Student: The target is a RidA family protein from Alphaproteobacteria: MTKLAFGKSHVPLSPAVRAGDFVFVSGQVPTDAKGSVVAGGIEEQTRQVLDNIKSALALAGCDLADVVKTTVILADARDFGPFNKVYATYFPQDPPARTTLEARLMIDIKIEIEAIAFKPQ

The starting nanobody, numbered sequentially along its chain, is: QVQLVESGGGLVQAGGSLRLSCTASGRTFRLSAAAWFRQAPGKEREFLATVEWDDGRTYYMDSVKGRFTISRDKGKNTVYLQMDSLKPEDTAVYYCTAYLESYFNLFYWGQGTQVTVSS

The two are predicted to dock like this:
């Protein structure tokens, strides 16, 4: 099995890693191009996180349709409904398998999502 | 701040070719990857191709594979898109993106360059 890392980070992670037919995307946070957490609530932050996942998938030649698993971490379980409404617009067909949990995140944000994609080369 | 400037767009006949360029400039930064997207009128922005900055590995969407070639010049901080065998369906605003080596996967976008392919 061949392992290829894509992109670089100032911390010990790769934005994306391909292992065979699978691509693993590091947990994405709701930061904009300046590295600032976007203003607004869970809906705005969910959009930003999912857009960041799309960009990270592109590093390894994948898009959202290739995602087979997501893990969603919410800072507040009461945000599930509004989060889920936005999430559904990014996965309108055959959504990936999903784990959703509530946990304290490493920075002051409402949501973090990691993804696994499957795309045979 | 990093600024991306696209160039090379314009009007071209079907079957023709264009080469787009996108140059990243600004104070101290390190690129990790670059990509091209496009957006046709009334459609969502579409990923086309990406290039890894250090080793030059590329990935293409099937819709452009074989017709479009992404490349980069590390010394000039420039990414290119060579577009051959152009079709009217390729008419769109083309955007480059740059991924910076950072703590939070910073992505910068150019303002876009229009490509119009006449039949």
């Amino acid at each position: 099995m061949t392992k290829l890392a894509f992109g670089k980070s100032h911390v010990p992670l790769s934005p994306a890693v391909r292992a065979g037919d699978f691509v693993f995307v590091s947990g994405q946070v709701p930061t904009d191009a300046k590295g600032s957490v976007v203003a607004g609530g869970i809906e705005e932050q969910t959009r930003q996180v999912l857009d960041n996942i799309k960009s990270a998938l592109a590093l390894a030649g994948c898009d959202l349709a290739d995602v087979v698993k997501t893990t969603v971490i919410l800072a507040d379980a009461r945000d599930f409904g509004p989060f889920n409404k936005v999430y559904a617009t990014y996965f309108p067909q055959d959504p990936p398998a999903r784990t959703t949990l509530e946990a304290r995140l490493m920075i002051d944000i409402k949501i973090e999502i990691e993804a696994i994609a499957f795309k045979p080369q | 701040q990093v600024q991306l400037v696209e160039s090379g767009g314009g009007l071209v006949q079907a079957g023709g070719s264009l080469r787009l360029s996108c140059t990243a400039s600004g104070r101290t930064f390190r690129l990790s990857a670059a990509a091209w997207f496009r957006q046709a009128p009334g459609k969502e922005r579409e990923f086309l191709a990406t290039v890894e900055w250090d080793d030059g590995r590329t990935y293409y969407m099937d819709s452009v594979k074989g017709r479009f070639t992404i490349s980069r010049d590390k010394g000039k901080n420039t990414v290119y898109l060579q577009m051959d065998s152009l079709k009217p369906e390729d008419t769109a605003v083309y955007y480059c993106t740059a991924y910076l080596e950072s703590y939070f996967n910073l992505f910068y976008w150019g303002q876009g360059t229009q490509v119009t392919v006449s039949s």

Tutor: All the structures and binding effects we discuss are computed predictions, not experimental measurements.

Student: The first trial makes N105D and Y108N in the binder's CDR3. What happens?

Tutor: The starting design has no reliable placement on the target, so the partners of Asn105 and Tyr108 are unknown. Predicted binding is weaker. The variant cannot be placed either, and the start remains our baseline, the best design so far.

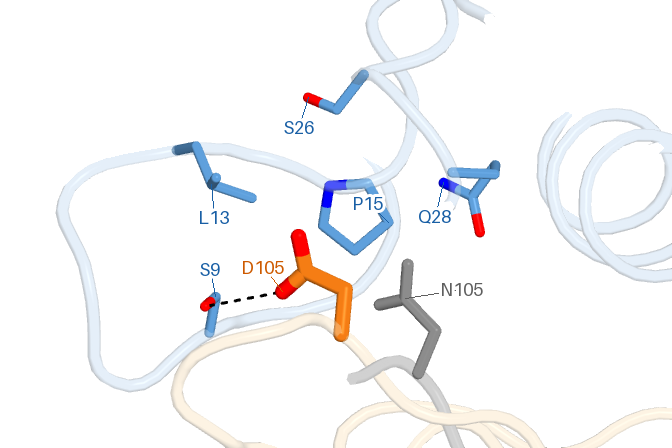
N105D, with the old side chain gray, the new one orange, and target residues including Ser9, Pro15 and Gln28 blue. The close-ups each come from a single predicted structure, whose polar contacts are dashed; the text counts only contacts that most of the models share.

Student: What about S32N in CDR1?

Tutor: Ser32 has no assignable contacts, and with the larger amide the design is predicted to bind worse. Its position stays uncertain, so contacts offer no explanation.

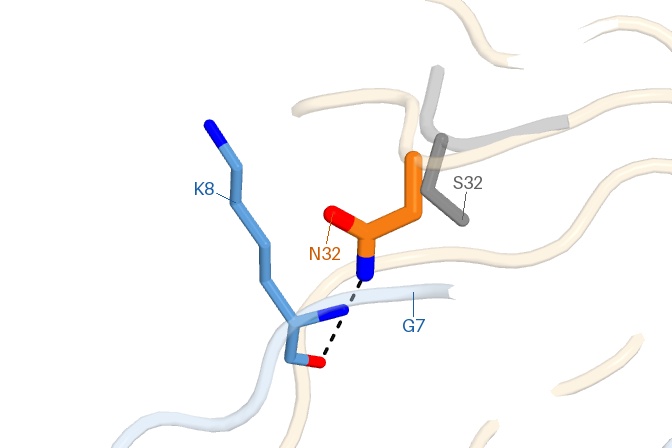
S32N beside target Gly7 and Lys8.

Student: And F104I in CDR3?

Tutor: What Phe104 touches is also unclear. Exchanging its aromatic ring for a branched side chain weakens predicted binding, again without a dependable complex to interpret.

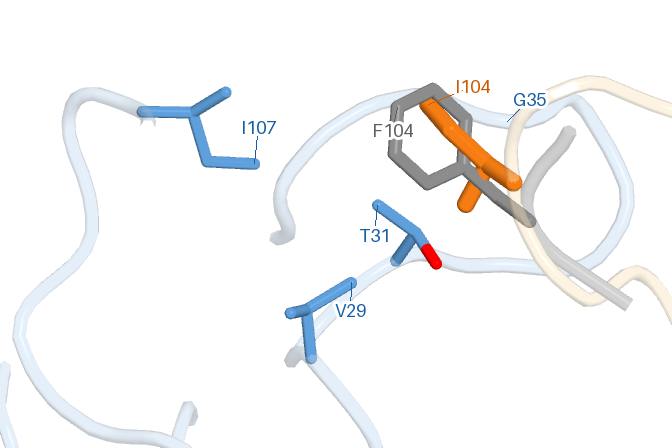
F104I with target Val29, Thr31, Gly35 and Ile107.

Student: How does T50A in CDR2 fare together with N105W in CDR3?

Tutor: Neither original residue has known partners. The pair is predicted to bind worse. With no settled pose, we cannot separate the lost hydroxyl from the added bulky ring.

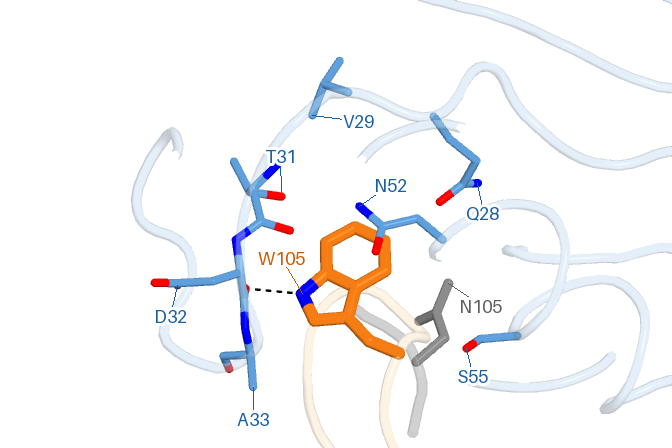
N105W, with the old binder laid onto the new pose, near target Gln28, Val29 and Ser55.

Student: Suppose Thr50 alone changes, with T50I?

Tutor: Its surroundings are still undefined, and predicted binding is weaker here too. Both replacements remove the hydroxyl, which may matter, but neither gives a trustworthy pose.

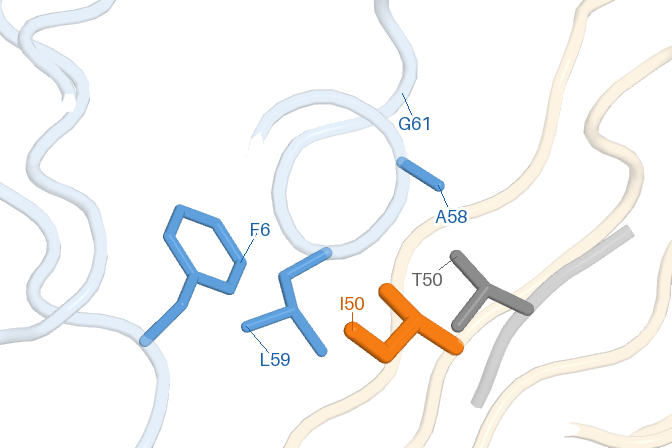
T50I with target Phe6, Ala58, Leu59 and Gly61.

Student: What does E52N do in CDR2?

Tutor: Glu52 likewise has no identifiable partner. This design is predicted to bind better and becomes the baseline. The binder now has a credible pose, in which its Asn52 hydrogen-bonds to the backbone of target Ala5 and Gly7. A short neutral amide can both donate and accept hydrogen bonds, so it probably suits exposed backbone better than a longer carboxylate.

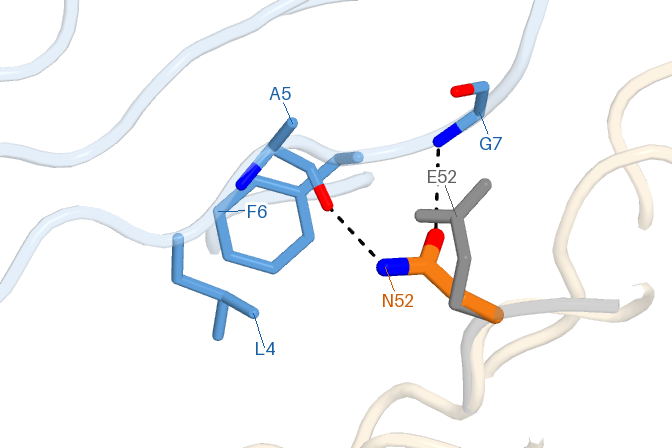
E52N, with the old binder laid onto the new pose, beside target Leu4 through Gly7.

Student: How about E101I with Y103P in CDR3?

Tutor: Glu101 lies against target Lys8, Ser9 and His10, and Tyr103 against target His10 and Val11. Predicted binding is weaker, and the pose becomes uncertain again. Changing both residues may remove too much support along this target loop.

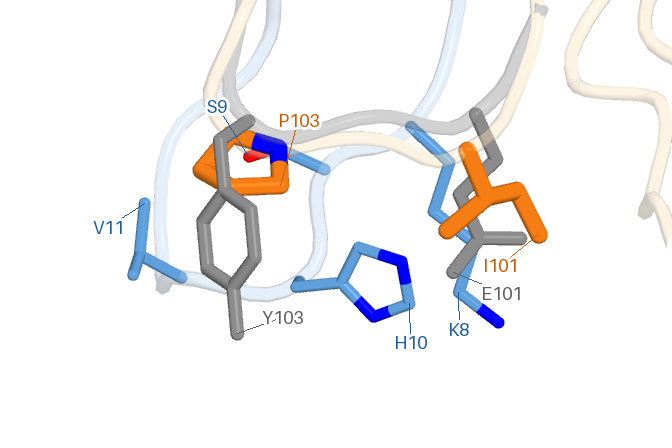
E101I and Y103P with target Lys8 through Val11.

Student: What follows from R57K in CDR2?

Tutor: Arg57 rests on target Leu4. Predicted binding is about the same, so the baseline keeps arginine. Lysine preserves the charge but only grazes Leu4, suggesting that close packing there contributes little.

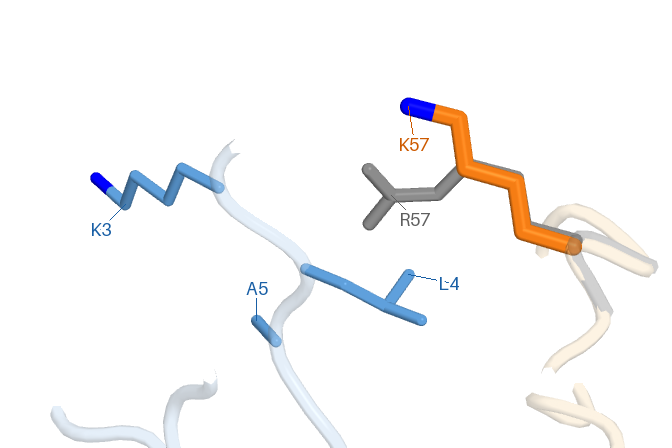
R57K near target Lys3, Leu4 and Ala5.

Student: And F107T in CDR3?

Tutor: Phe107 sits against Ser55 and Leu59 on a target helix. The variant is predicted to bind about as well, and phenylalanine stays. Threonine keeps only the Ser55 contact, while binder Asp62 gains one with target Gln121. Either the ring is dispensable here or that gain offsets its loss.

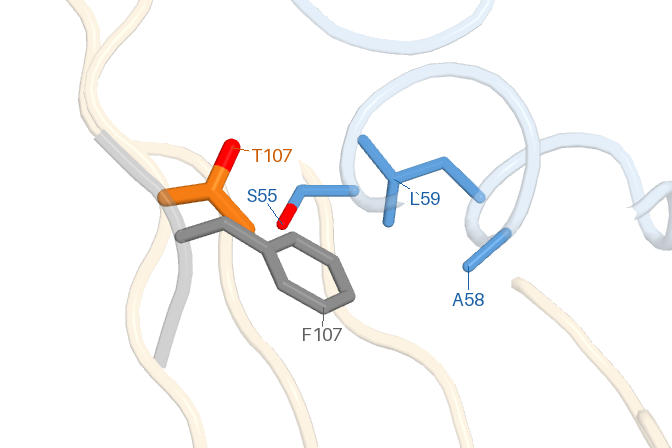
F107T with target Ser55, Ala58 and Leu59.

Student: What happens with Y99Q, also in CDR3?

Tutor: Tyr99 contacts target Pro15, Ala56 and Leu59. Predicted binding is stronger, and the substitution joins E52N in the baseline. Gln99 still meets Pro15 and Leu59 and adds a hydrogen bond to the backbone of target Lys8, plausibly the source of the gain. Elsewhere, binder Asp62 reaches target Gln121 and binder Phe107 reaches target Ala56, although binder Glu44 comes near the like-charged target Asp63.

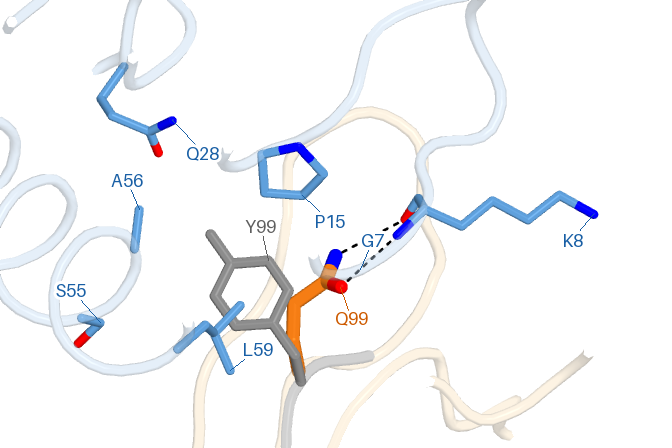
Y99Q among target residues including Lys8, Pro15, Ala56 and Leu59.

Student: What about Y59Q in CDR2 with E101L in CDR3?

Tutor: Tyr59 touches target Leu4, Phe6, Arg18 and Gln121, hydrogen-bonding to the latter two, while Glu101 lines target Lys8 through His10. The pair is predicted to bind far worse, and no reliable pose remains. Glutamine probably cannot replace tyrosine's combination of broad ring and hydroxyl, though this trial does not isolate either substitution.

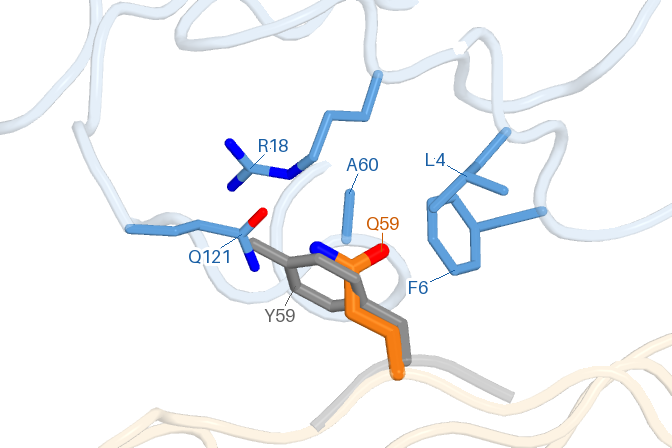
Y59Q with target Leu4, Phe6, Arg18, Ala60 and Gln121.

Student: How do S32Y in CDR1 and Y103N in CDR3 fare together?

Tutor: Ser32 nestles against target Gly7 and Lys8, bonding to the Lys8 backbone, and Tyr103 covers target His10 and Val11. Predicted binding is much weaker. Tyr32 retains only packing against Lys8, while Asn103 touches and hydrogen-bonds to His10 but loses Val11. Binder Ala33 gains target Leu59, yet Glu101 loses its hold on target Lys8 through His10. A bulky residue at 32 may push that loop away, but Y103N could share the blame.

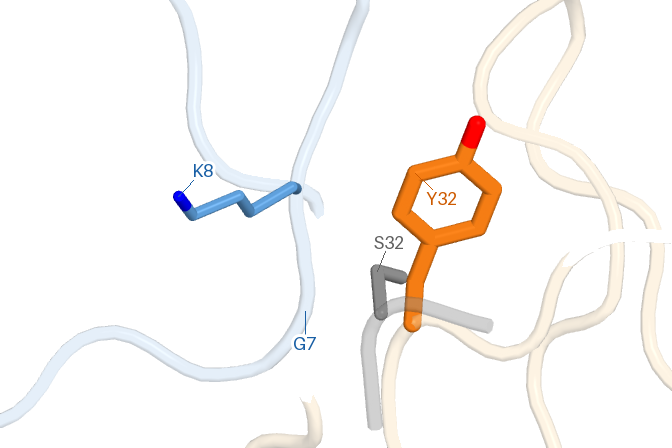
S32Y beside target Gly7 and Lys8.

Student: What does D54E do in CDR2?

Tutor: Asp54 forms a salt bridge with target Lys8. With glutamate, the design is predicted to bind worse. Glu54 carries the same charge but makes no lasting target contact, so its extra length probably misplaces the carboxylate.

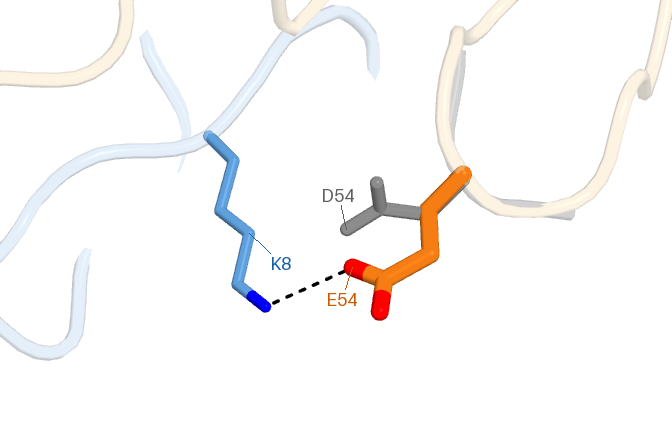
D54E with target Lys8.

Student: And S32G in CDR1 with N105P in CDR3?

Tutor: Ser32 has its contacts with target Gly7 and Lys8, including the backbone hydrogen bond, and Asn105 leans on target Pro15. This pair is predicted to bind better, and both enter the baseline. Gly32 only brushes its neighbours, while Pro105 stays against Pro15. Binder Gln1 gains target Lys34, Gln99 gains target Gly7, and the Tyr103 backbone bonds to target Ser9, though Phe104 leaves target Thr31. Glycine may make room for the target loop and proline may stiffen CDR3, but neither can be credited alone.

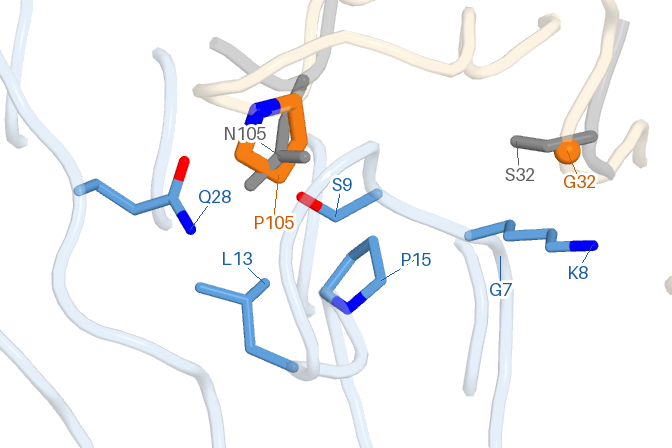
N105P and S32G with target residues including Gly7, Lys8, Ser9 and Pro15.

Student: What about Y103P by itself?

Tutor: Tyr103 now bonds to target Ser9 through its backbone and lies against His10 and Val11. Predicted binding is weaker. Proline preserves the Ser9 bond and the His10 contact but loses Val11, suggesting that the ring's reach helps in this baseline.

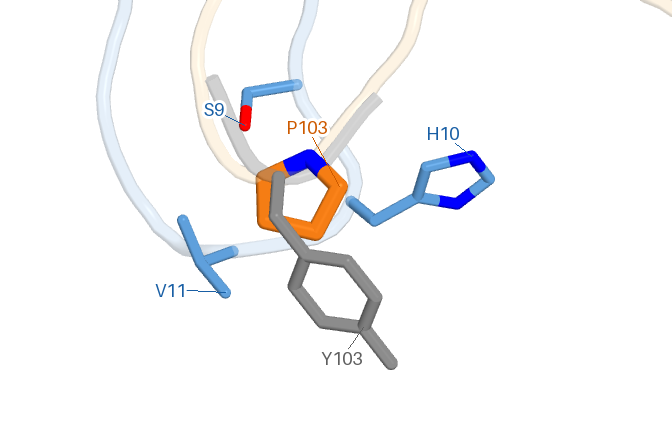
Y103P with target Ser9, His10 and Val11.

Student: How does L106I fare in CDR3?

Tutor: Leu106 touches target Gly35. Predicted binding is essentially unchanged, so leucine stays. Isoleucine reaches target Ala33 as well, a reminder that an extra contact need not bring a benefit.

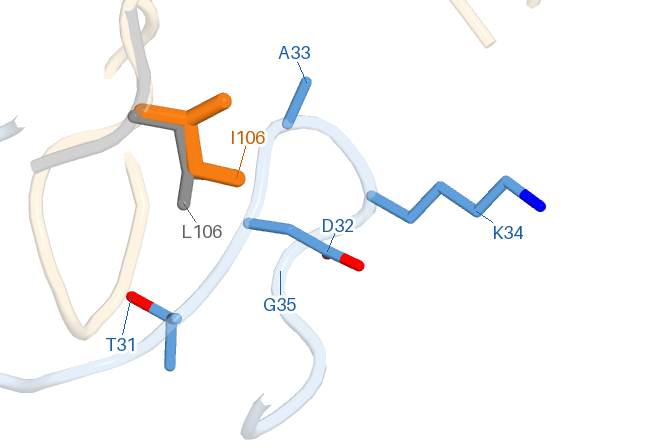
L106I alongside target Thr31 through Gly35.

Student: What comes of W53F in CDR2 with L100A in CDR3?

Tutor: Trp53 has no persistent target contact, and Leu100 only skims target Lys8. Predicted binding is stronger, and both substitutions are carried forward. Phe53 and Ala100 engage the target no more than their predecessors, and Glu101 loses target Ser9 and His10, so contacts do not explain the gain. Smaller side chains might let the binder's loops settle more easily.

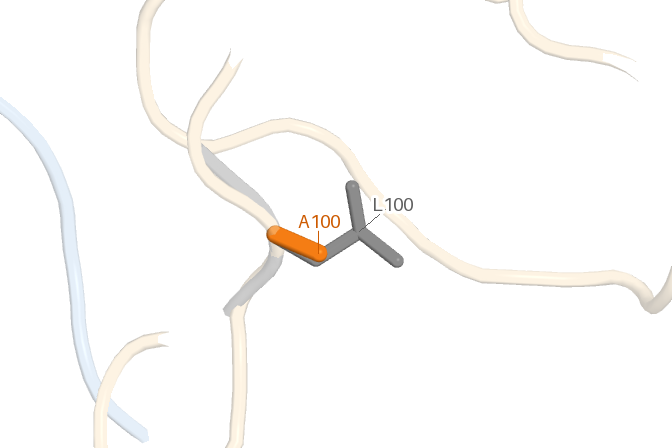
L100A, with no target residue close enough to be drawn.

Student: And E101I with Y103P on this baseline?

Tutor: Glu101 now touches only target Lys8, while Tyr103 keeps target Ser9, His10 and Val11. The variant is predicted to bind about equally well, and the baseline stands. Ile101 spans Lys8 through His10, perhaps compensating for Pro103, which makes only glancing contact with Ser9 and His10. The same pair weakens predicted binding on the earlier baseline, so its effect depends on the surrounding sequence.

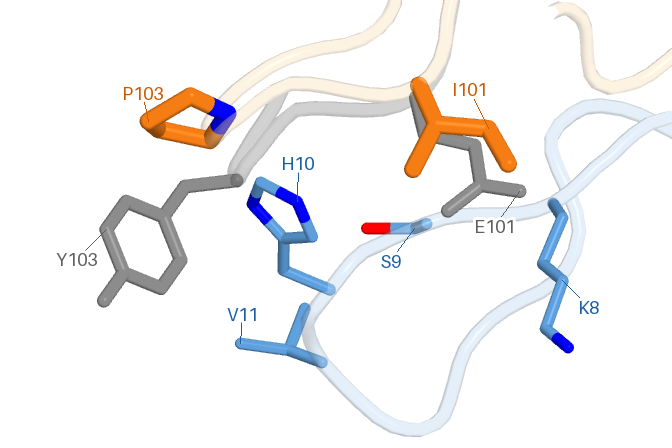
Y103P and E101I with target Lys8 through Val11.

Student: Which design is best overall?

Tutor: The one carrying S32G, E52N, W53F, Y99Q, L100A and N105P. It is predicted to bind far better than the start, with a confidently modelled interface: QVQLVESGGGLVQAGGSLRLSCTASGRTFRLGAAAWFRQAPGKEREFLATVNFDDGRTYYMDSVKGRFTISRDKGKNTVYLQMDSLKPEDTAVYYCTAQAESYFPLFYWGQGTQVTVSS

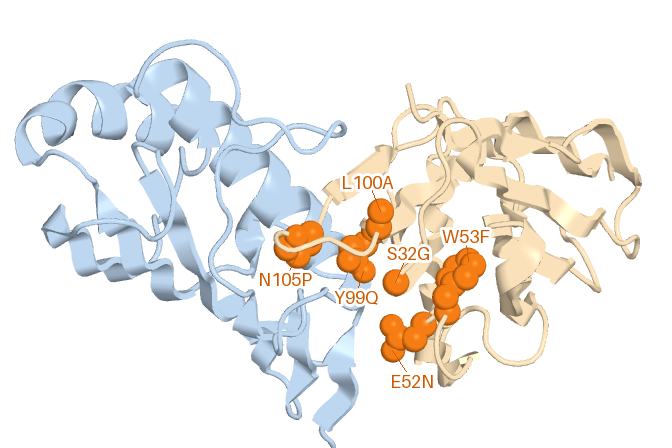
The whole final complex, with the target pale blue, the binder pale orange and side chains that differ from the start as orange spheres.

Student: So what does this target want from a binder?

Tutor: The predictions favor neutral amides that hydrogen-bond to the target backbone between Ala5 and Lys8. Binder Asn52 and Gln99 do this, and each is supported by a single substitution. They also favor the short acidic Asp54 opposite target Lys8.

In the model, binder Tyr59 supplies a ring and hydroxyl among target Leu4, Phe6, Arg18 and Gln121. Binder Thr50 touches target Phe6 and bonds to the Leu59 backbone, while binder Phe104 covers the hydrophobic target Val29 and Ile107. Those contacts may explain why replacing them weakens predicted binding, although Tyr59 changes only in a pair, and the other two only in designs that cannot be placed.

On the binder, glycine at 32 with proline at 105 is favored as a pair, as are smaller residues at 53 and 100. Positions 57, 106 and 107 tolerate the substitutions tried, and the value of tyrosine at 103 appears to depend on its neighbours. The predictions argue against bulk at 32, glutamate at 52 or 54, and giving up the hydroxyl at 50 or the rings at 59 and 104.